Side-chain replacements in a nanobody designed against an Emiliania huxleyi guanylate kinase-like domain

The starting design is a nanobody (VHH) modelled against a guanylate kinase-like domain-containing protein from Emiliania huxleyi. All structures and effects on binding come from computation, and none has been measured. Residues are numbered sequentially along each chain, not by an antibody convention.

Target sequence: MGEHVSVVVLVGPSGAGKSTLQDAVAARHPDRVLRAVSHTTRAPREGEVDGREYNFVDRAAFEALANAGAFVETAEYSGNQYGSGATARQAAQQGKVCLQVLEPKGAESFRRLRDELGCRFVFVTAPREELVKRI

Starting design: QVKLEESGGGLVQAGGSLRLSCAASGRTEDILVMGWFRQTPGKERELVAAINWDGTRTHYADSVKGRFTISRDNAKSTVYLQMNSLKPEDTAVYYCAAIIVQGGSSYWGPGTQVTVSS

Co-folded model of the target and the binder:
């Protein structure tokens, strides 16, 4: 029984360099690594870029994704829907690795991803050079 | 960048069948979900059927369950909607959609008219 890793989760406090490390790893392996980006039905705010802060989709596209099982978790806030896990599912299907950045409070969606996909956790409280070796 | 080309629409008598096709080109390996929507004048688009990336999960609107079948040919990047036992209320413009993860984009075809006469 082989272990297939589809998700690497970077966990740590704000300011620990998680996003910088995510960007560096993704840039080094652009054909095999996907940055995790959640989906939302809300409109982009000033300065936000589609595919960066969120994948901004209309309600019809969100429904299709949700009903076809693309999300691990969904939530509603202020009349807008949010879905996470689609990048991880795409990575698993394509034989790629999804880099997920989470704050420590993101444990619930973590547990869902772990149960469905191969997950590895990387704590970003160590020096960056040490973290890159672990990946 | 995904382009979608729909075909197979037309006029058919009630009880008849049509098969819609949607050929995807471009960065099709990034498509996570494809689906069919339909729209009648004055109403919002309604999800008819969706199929996920490997074809293992499908979804159908209640109004078409048992009559419509969505399927996927990954070798040709084509999605089909087999529509059987057609009813006048199935009359609509049918749109193919492809949703990709990277870039948050959803792509839509130009639509194909399906008209079911009584």
């Amino acid at each position: 029984m082989g272990e297939h890793v589809s998700v690497v989760v970077l966990v740590g406090p704000s300011g620990a360099g998680k996003s910088t490390l995510q960007d560096a790893v993704a840039a080094r392996h652009p054909d095999r690594v996907l940055r995790a980006v959640s989906h939302t039905t809300r409109a982009p705010r000033e300065g936000e870029v589609d595919g960066r802060e969120y994948n901004f989709v209309d309600r019809a596209a969100f429904e299709a994704l949700a009903n076809a099982g693309a999300f691990v978790e969904t939530a509603e806030y202020s009349g807008n829907q949010y879905g996470s896990g689609a990048t991880a599912r795409q990575a698993a299907q394509q034989g790629k690795v999804c880099l997920q950045v989470l704050e420590p409070k993101g444990a619930e969606s973590f547990r869902r991803l772990r149960d469905e996909l191969g997950c590895r956790f990387v704590f970003v409280t160590a020096p960056r050079e040490e973290l890159v070796k672990r990946i | 960048q995904v382009k979608l080309e729909e075909s197979g629409g037309g006029l058919v008598q009630a009880g008849g069948s049509l098969r819609l096709s949607c050929a995807a080109s471009g960065r099709t390996e990034d498509i996570l979900v494809m689906g069919w929507f339909r729209q009648t004048p004055g109403k919002e688009r309604e999800l008819v059927a969706a199929i996920n990336w490997d074809g293992t999960r499908t979804h159908y609107a209640d109004s078409v369950k048992g009559r419509f079948t969505i399927s996927r040919d990954n070798a040709k990047s084509t999605v089909y909607l087999q529509m059987n036992s057609l009813k006048p209320e199935d009359t609509a413009v049918y749109y193919c959609a492809a949703i990709i993860v990277q870039g948050g984009s959803s792509y839509w075809g130009p639509g194909t008219q399906v008209t079911v006469s009584s």

The binder's Val33, Phe37, Leu47, His59, Ile99 and Trp108 cover an alanine-rich target helix running from Ala60 to Ala68, while its Leu32 and Arg57 meet the loop just beyond. On a second target helix, binder Val101 rests against Ala86, Thr87 and Gln90, and binder Trp53 against Gln93. The CDR3 backbone also hydrogen-bonds to target Asn55. Each round modifies the working design, the best obtained up to that point.

Round 1. Relative to the starting design, Arg57Pro, Ile100Val and Ser105Asn make the predicted interaction much weaker. Arg57 in CDR2 lies against target Gly69, whereas the two CDR3 residues make little or no contact. The variant has no reliable placement on the target. Proline may distort CDR2, but the three effects cannot be separated.

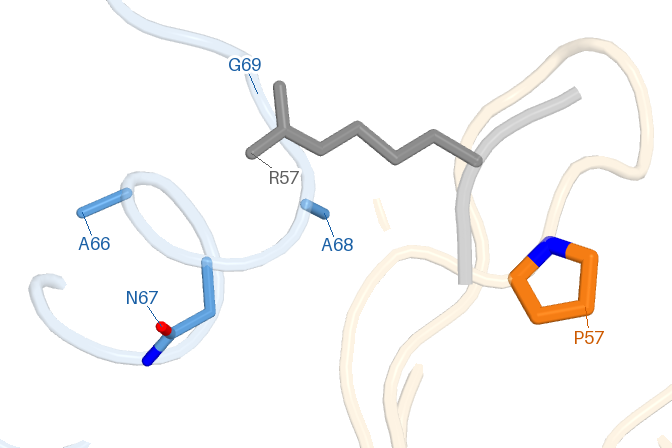
Arg57Pro near target Asn67, Ala68 and Gly69, with the variant laid onto the earlier pose and the old side chain gray, the new one orange and target residues blue. Throughout, dashed lines are the polar contacts of just the one model drawn; a bond that most other predictions lack is treated as absent in the text.

Round 2. Checked in silico, Leu32Glu, Trp53Thr and His59Thr amount to a large downgrade. The original residues, in CDR1 and CDR2, touch target Ala70, Gln93 and Asn67 respectively, and no dependable pose remains without them. Adding a charge while removing two aromatic rings plausibly costs too much packing surface.

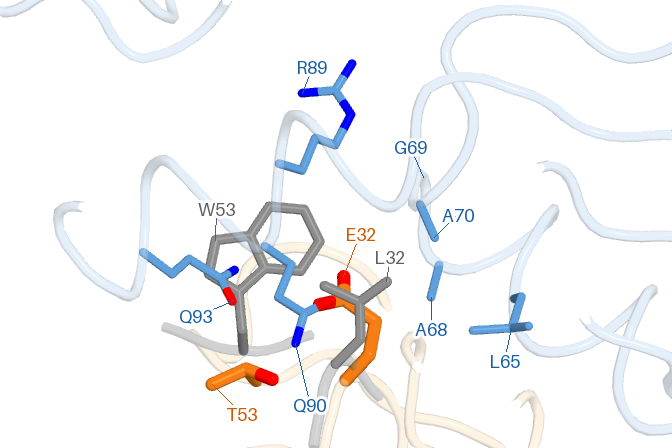
Leu32Glu and Trp53Thr with target Ala70, Arg89, Gln90 and Gln93.

Round 3. With Ile99Phe, the binder is expected to bind the target more readily. This CDR3 side chain keeps its contacts with target Ala61 and Leu65 and now reaches Ala64 as well. Alanines leave a helix face shallow and nonpolar, and a flat ring probably covers it better than a branched chain does. Phe99 enters the working design.

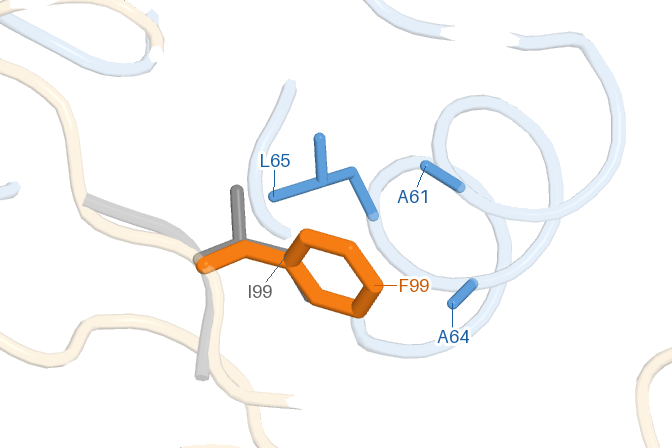
Ile99Phe with target Ala61, Ala64 and Leu65.

Round 4. The Val101Leu variant shows no real change in predicted affinity. Like valine, leucine sits against target Ala86, Thr87 and Gln90 and retains the backbone hydrogen bond to Asn55. Binder Leu32 shifts from target Ala86 to Leu65. The extra carbon appears to add nothing useful, and Val101 stays.

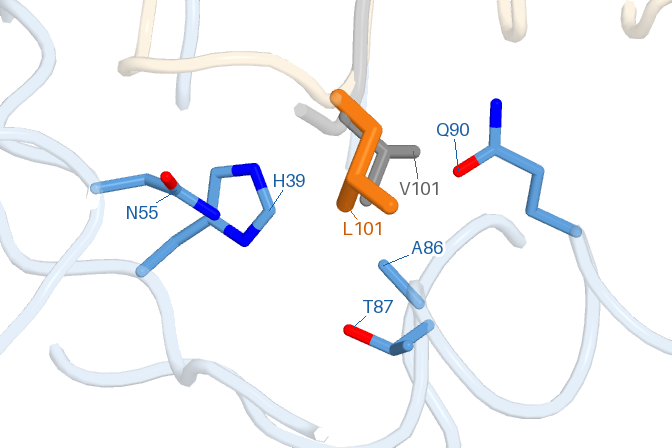
Val101Leu with target Asn55, Ala86, Thr87 and Gln90.

Round 5. The replacements Phe99Asp and Gly104Ser greatly loosen the binder's modelled hold, leaving no credible pose. Aspartate puts a carboxylate where the ring covered target Ala61, Ala64 and Leu65, none of which can compensate a buried charge. That is the likelier cause, although Gly104, whose backbone bonds to target Asn55, changes too.

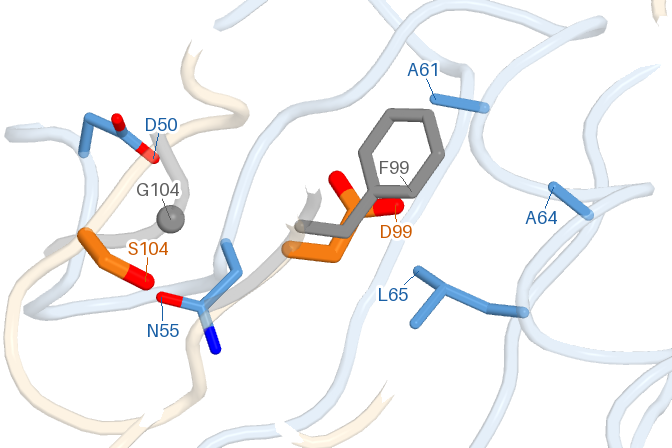
Phe99Asp and Gly104Ser with target Asp50, Asn55, Ala61, Ala64 and Leu65.

Round 6. Carrying Asn52Glu, Val101His and Gly104His, the binder is predicted to bind far more loosely. Asn52 in CDR2 only grazes target Ala68, but the backbones at binder positions 101 and 104 both bond to target Asn55. Two imidazole rings may crowd this part of CDR3, though the complex is too uncertain to show it.

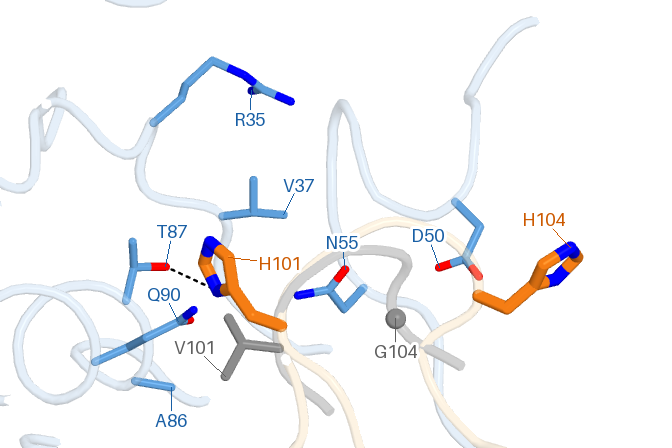
Val101His and Gly104His with target Asp50, Asn55, Ala86, Thr87 and Gln90.

Round 7. Relative to the working design, Ala50Pro, Gly103Phe and Ser106Thr leave the predicted interaction neither stronger nor weaker. Pro50 in CDR2 extends the alanine's contact with target Ala64 to Asn67 and Ala68, while binder Leu32 loses target Ala70. Phe103 and Thr106 remain marginal to the interface, so the added ring buries little. None is kept.

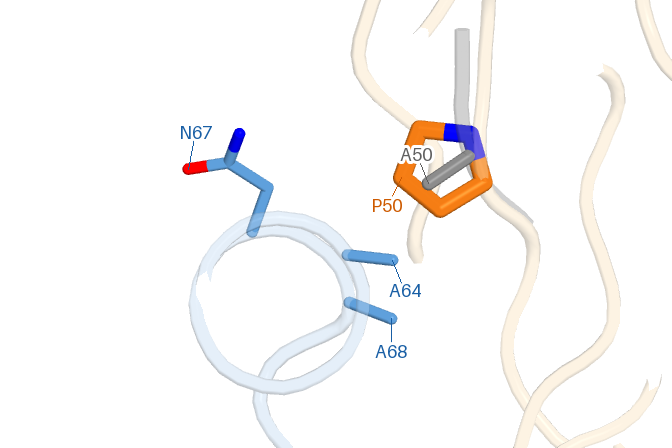
Ala50Pro with target Ala64, Asn67 and Ala68.

Round 8. In silico, Gln102Leu makes no appreciable difference. The CDR3 glutamine brushes target Leu34 and Gln90, and leucine is similarly loose near Gly51, Asn55 and Gln90. New backbone hydrogen bonds elsewhere, including one from binder Val101 to target His39, bring no evident benefit. Gln102 stays.

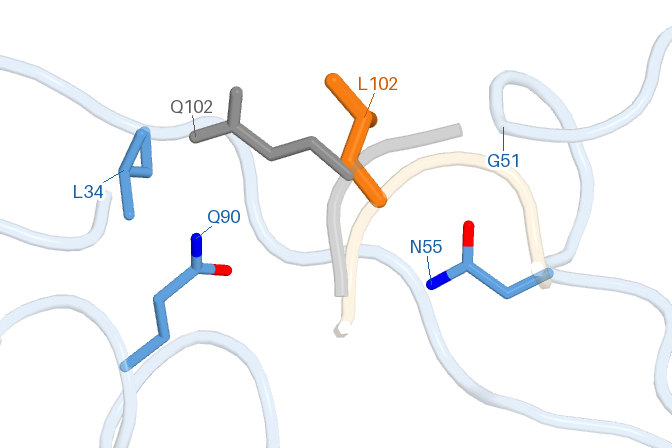
Gln102Leu with target Leu34, Gly51, Asn55 and Gln90.

Round 9. With Phe99Arg, the binder is expected to bind much less readily. The ring's packing on target Ala61, Ala64 and Leu65 gives way to a complex with no trustworthy arrangement. Because this replacement stands alone, the loss traces to position 99. Together with the aspartate result, it suggests that the patch rejects charge of either sign.

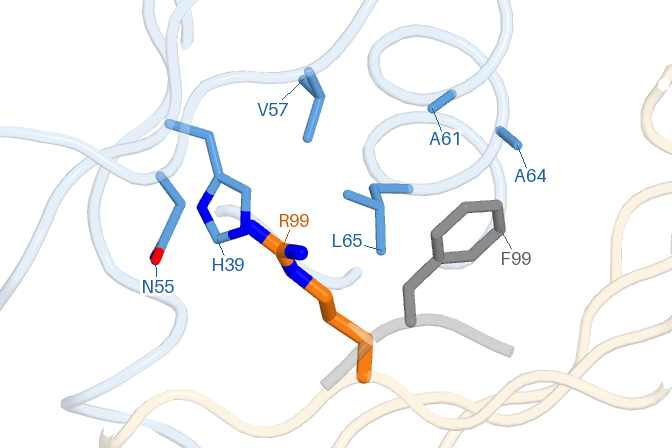
Phe99Arg with target Val57, Ala61, Ala64 and Leu65.

Round 10. The variant combining Trp53Tyr and Gly104Ser gains predicted affinity. Tyr53 still lies on target Gln93 but lacks the hydrogen bond that tryptophan makes in the working design. Ser104 sits lightly by target Asp50, and binder positions 101 and 104 lose their backbone bonds to target Asn55.

In exchange, binder Ile31 bonds through its backbone to target Gln93, Leu32 reaches target Arg89 and Phe37 reaches target Ala61. The benefit may lie in this reseating, with neither replacement isolated. Both are carried forward, and the tolerance of Ser104 further implicates Asp99 in round 5.

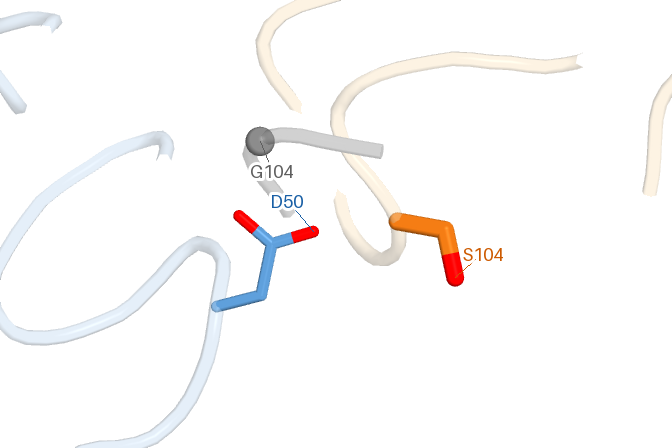
Gly104Ser with target Asp50, the old binder laid onto the new pose.

Round 11. The replacements Asp30Ser, Gln102Thr and Ser105Gly loosen the modelled hold. In the working design, Asp30 in CDR1 hydrogen-bonds to target Gln90 and Gln94, Gln102 touches Leu34 and bonds to Gln94, and Ser105 bonds to Asp50 and the Phe56 backbone. The shorter residues keep faint contacts at most. Small gains elsewhere apparently cannot offset this loss of polar bonding, and the working design stands.

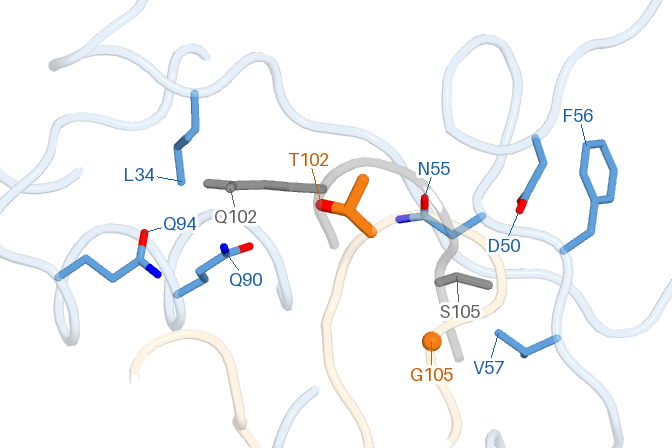
Ser105Gly and Gln102Thr with target Leu34, Asp50, Phe56, Gln90 and Gln94.

Round 12. Carrying Arg57Thr, His59Gly and Val101Gly, the binder is predicted to bind more tightly. Thr57 keeps the arginine's contact with target Ala68. Gly59 trades packing on target Asn67 for a hydrogen bond between the two backbones. Gly101 gives up valine's packing and bonds through its backbone to target Thr87, including that residue's main chain, and to Gln90.

Removing side chains seems to let the binder's backbone approach both helices, although binder Ser105 loses its bonds to target Asp50. All three replacements enter the working design.

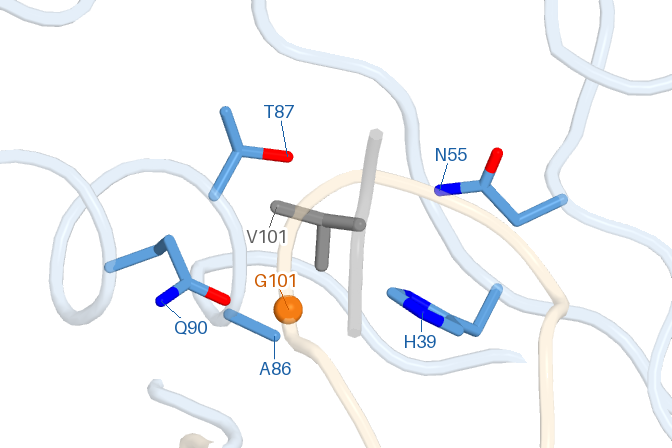
Val101Gly with target Ala86, Thr87 and Gln90.

Round 13. Relative to the working design, Gly101Leu makes the predicted interaction much weaker. Leucine restores packing on target Ala86, Thr87 and Gln90 at the expense of glycine's backbone bonds. Binder Glu29 and Asp30 also lose their bonds to target Gln90, Gln93 and Gln94. Leucine matched valine in round 4, so the likely reading is that either side chain holds the binder off this helix, while glycine lets it settle.

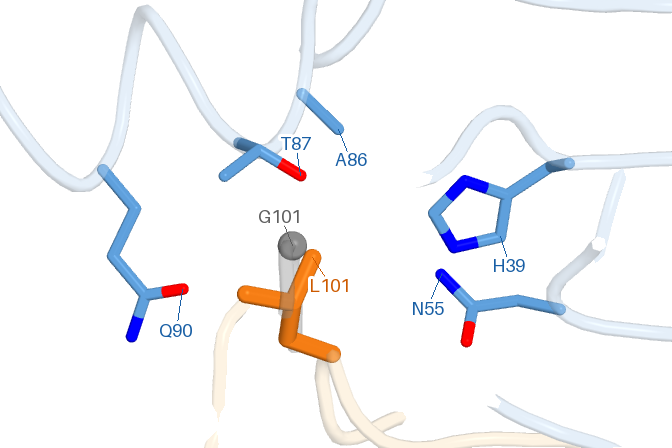
Gly101Leu with target Ala86, Thr87 and Gln90.

Round 14. Checked in silico, Tyr53Trp with Gln102Asn is roughly neutral. Either aromatic ring rests on target Gln93. Asn102 keeps the contact with target Leu34 and packs against Gln90 in place of a backbone bond. Both positions seem to accept conservative changes, and the working design is retained.

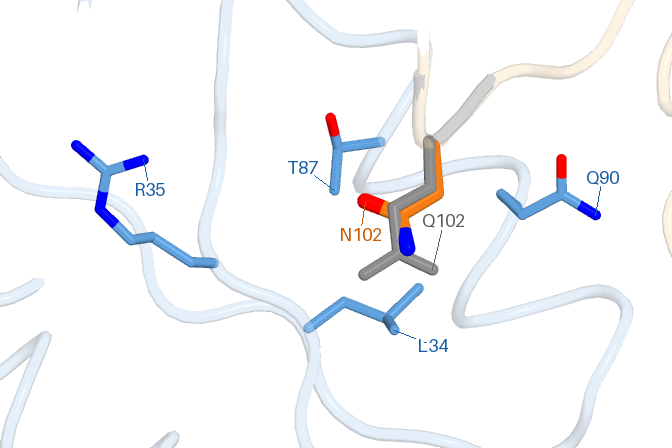
Gln102Asn with target Leu34, Thr87 and Gln90.

Round 15. With Leu32Lys and Gly101Gln, the binder is expected to bind far less readily. It also adopts a different pose. Leu32 had packed on target Ala86, Arg89 and Gln90, whereas lysine lies on Val57 and forms a salt bridge with Asp50. Gln101 lacks glycine's bonds and merely skims target Phe56 and Asp58. The new ion pair appears to be poor compensation for leaving the second helix.

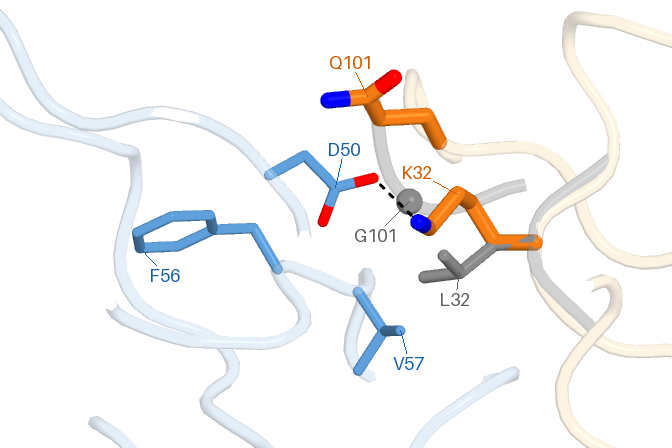
Leu32Lys and Gly101Gln with target Asp50, Phe56 and Val57, the old binder laid onto the new pose.

Round 16. The variant combining Ile31Leu and Gly59His leaves predicted affinity about level. Position 31 bonds to target Gln93 through its backbone, which leucine does equally well. His59 returns to packing on target Asn67, and binder Ala50 loses target Ala64. Gly59 thus seems dispensable, pointing to Gly101 as the more important glycine from round 12. Neither replacement is adopted.

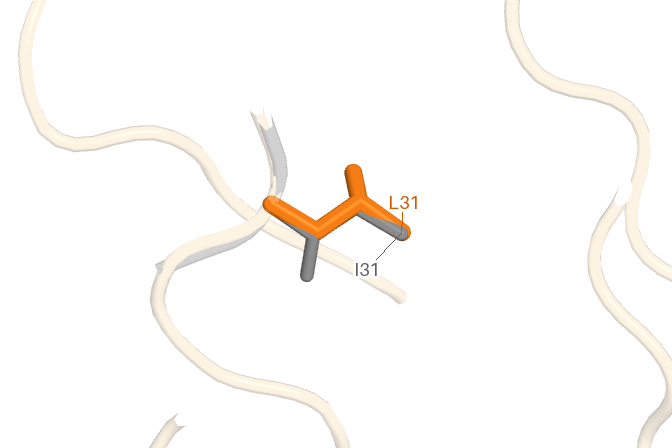
Ile31Leu, with no target residue close enough to be drawn.

Round 17. The replacements Ile31Tyr, Gln102Leu and Ser104Phe sharply loosen the modelled hold. The pose shifts, and Tyr31 lies against target Gln93 without the former backbone bond. Leu102 moves from target Leu34 toward His39 and Ala86, and Phe104 covers target Asp50, to which serine had hydrogen-bonded. Binder Glu29 and Asp30 lose their glutamine partners. The added bulk probably dislodges CDR1, though no single replacement can be blamed.

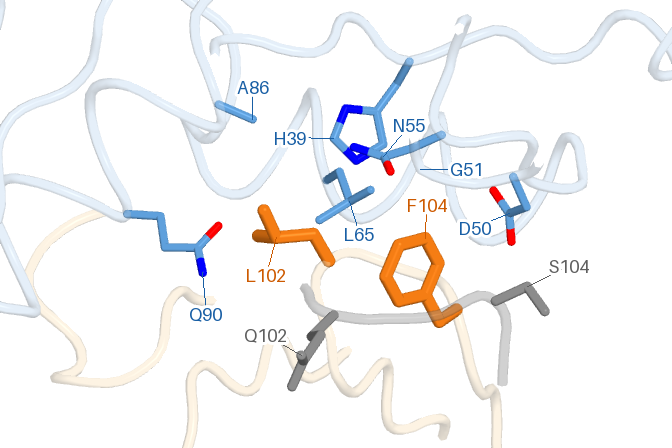
Gln102Leu and Ser104Phe with target His39, Asp50, Asn55 and Gln90, the old binder laid onto the new pose.

Round 18. Carrying Asp30Ser, Gly101Asn and Ser106Ile, the binder is predicted to bind much more loosely. Ser30 lacks the aspartate's bonds to target Gln90 and Gln94, and position 106 stays peripheral. Asn101 hydrogen-bonds to target Asn55, Thr87 and Gln90, but glycine's backbone bonds disappear, as does the bond from binder Gly59 to target Asn67. Even a well-partnered polar side chain may act as a spacer here, although the loss of Asp30 could also contribute.

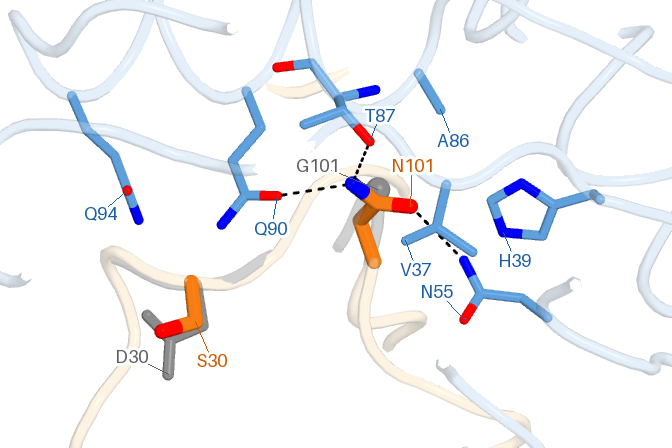
Gly101Asn and Asp30Ser with target Asn55, Thr87, Gln90 and Gln94.

The best design overall is that of round 12, carrying Trp53Tyr, Arg57Thr, His59Gly, Ile99Phe, Val101Gly and Gly104Ser. Its interface is confidently modelled, and its predicted binding is far better than that of the starting design.

Final design: QVKLEESGGGLVQAGGSLRLSCAASGRTEDILVMGWFRQTPGKERELVAAINYDGTTTGYADSVKGRFTISRDNAKSTVYLQMNSLKPEDTAVYYCAAFIGQGSSSYWGPGTQVTVSS

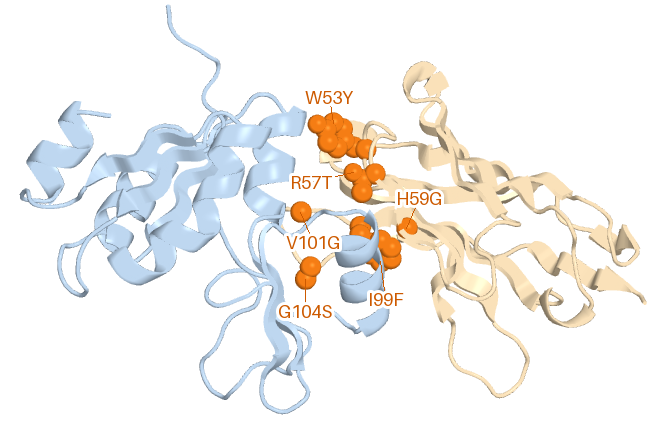
The whole final complex, with the target pale blue, the binder pale orange and the side chains that differ from the start shown as orange spheres.

The predictions favor a binder that treats the two target helices differently. The alanine-rich helix calls for nonpolar cover, with phenylalanine at binder position 99 over target Ala61, Ala64 and Leu65, supported by Val33 and the framework residues Phe37, Leu47 and Trp108. The glutamine-rich helix calls for close approach and hydrogen bonding. Glycine at binder position 101 brings the backbone to target Thr87 and Gln90, while binder residues 29 to 31, including the Asp30 side chain, engage target Gln90, Gln93 and Gln94. Leucine at position 32 and an aromatic ring at 53 pack alongside, and a small hydroxyl side chain at 104 suits target Asp50.

The predictions most clearly disfavor charge at binder position 99 and restoring a side chain at 101. On the weaker evidence of combined replacements, they also argue against charge at 32, shortening Asp30 and placing rings at 31 and 104. Positions 59 and 102 allow some latitude, and added packing or hydrogen bonds offer little when they come at the cost of the fit to these two helices.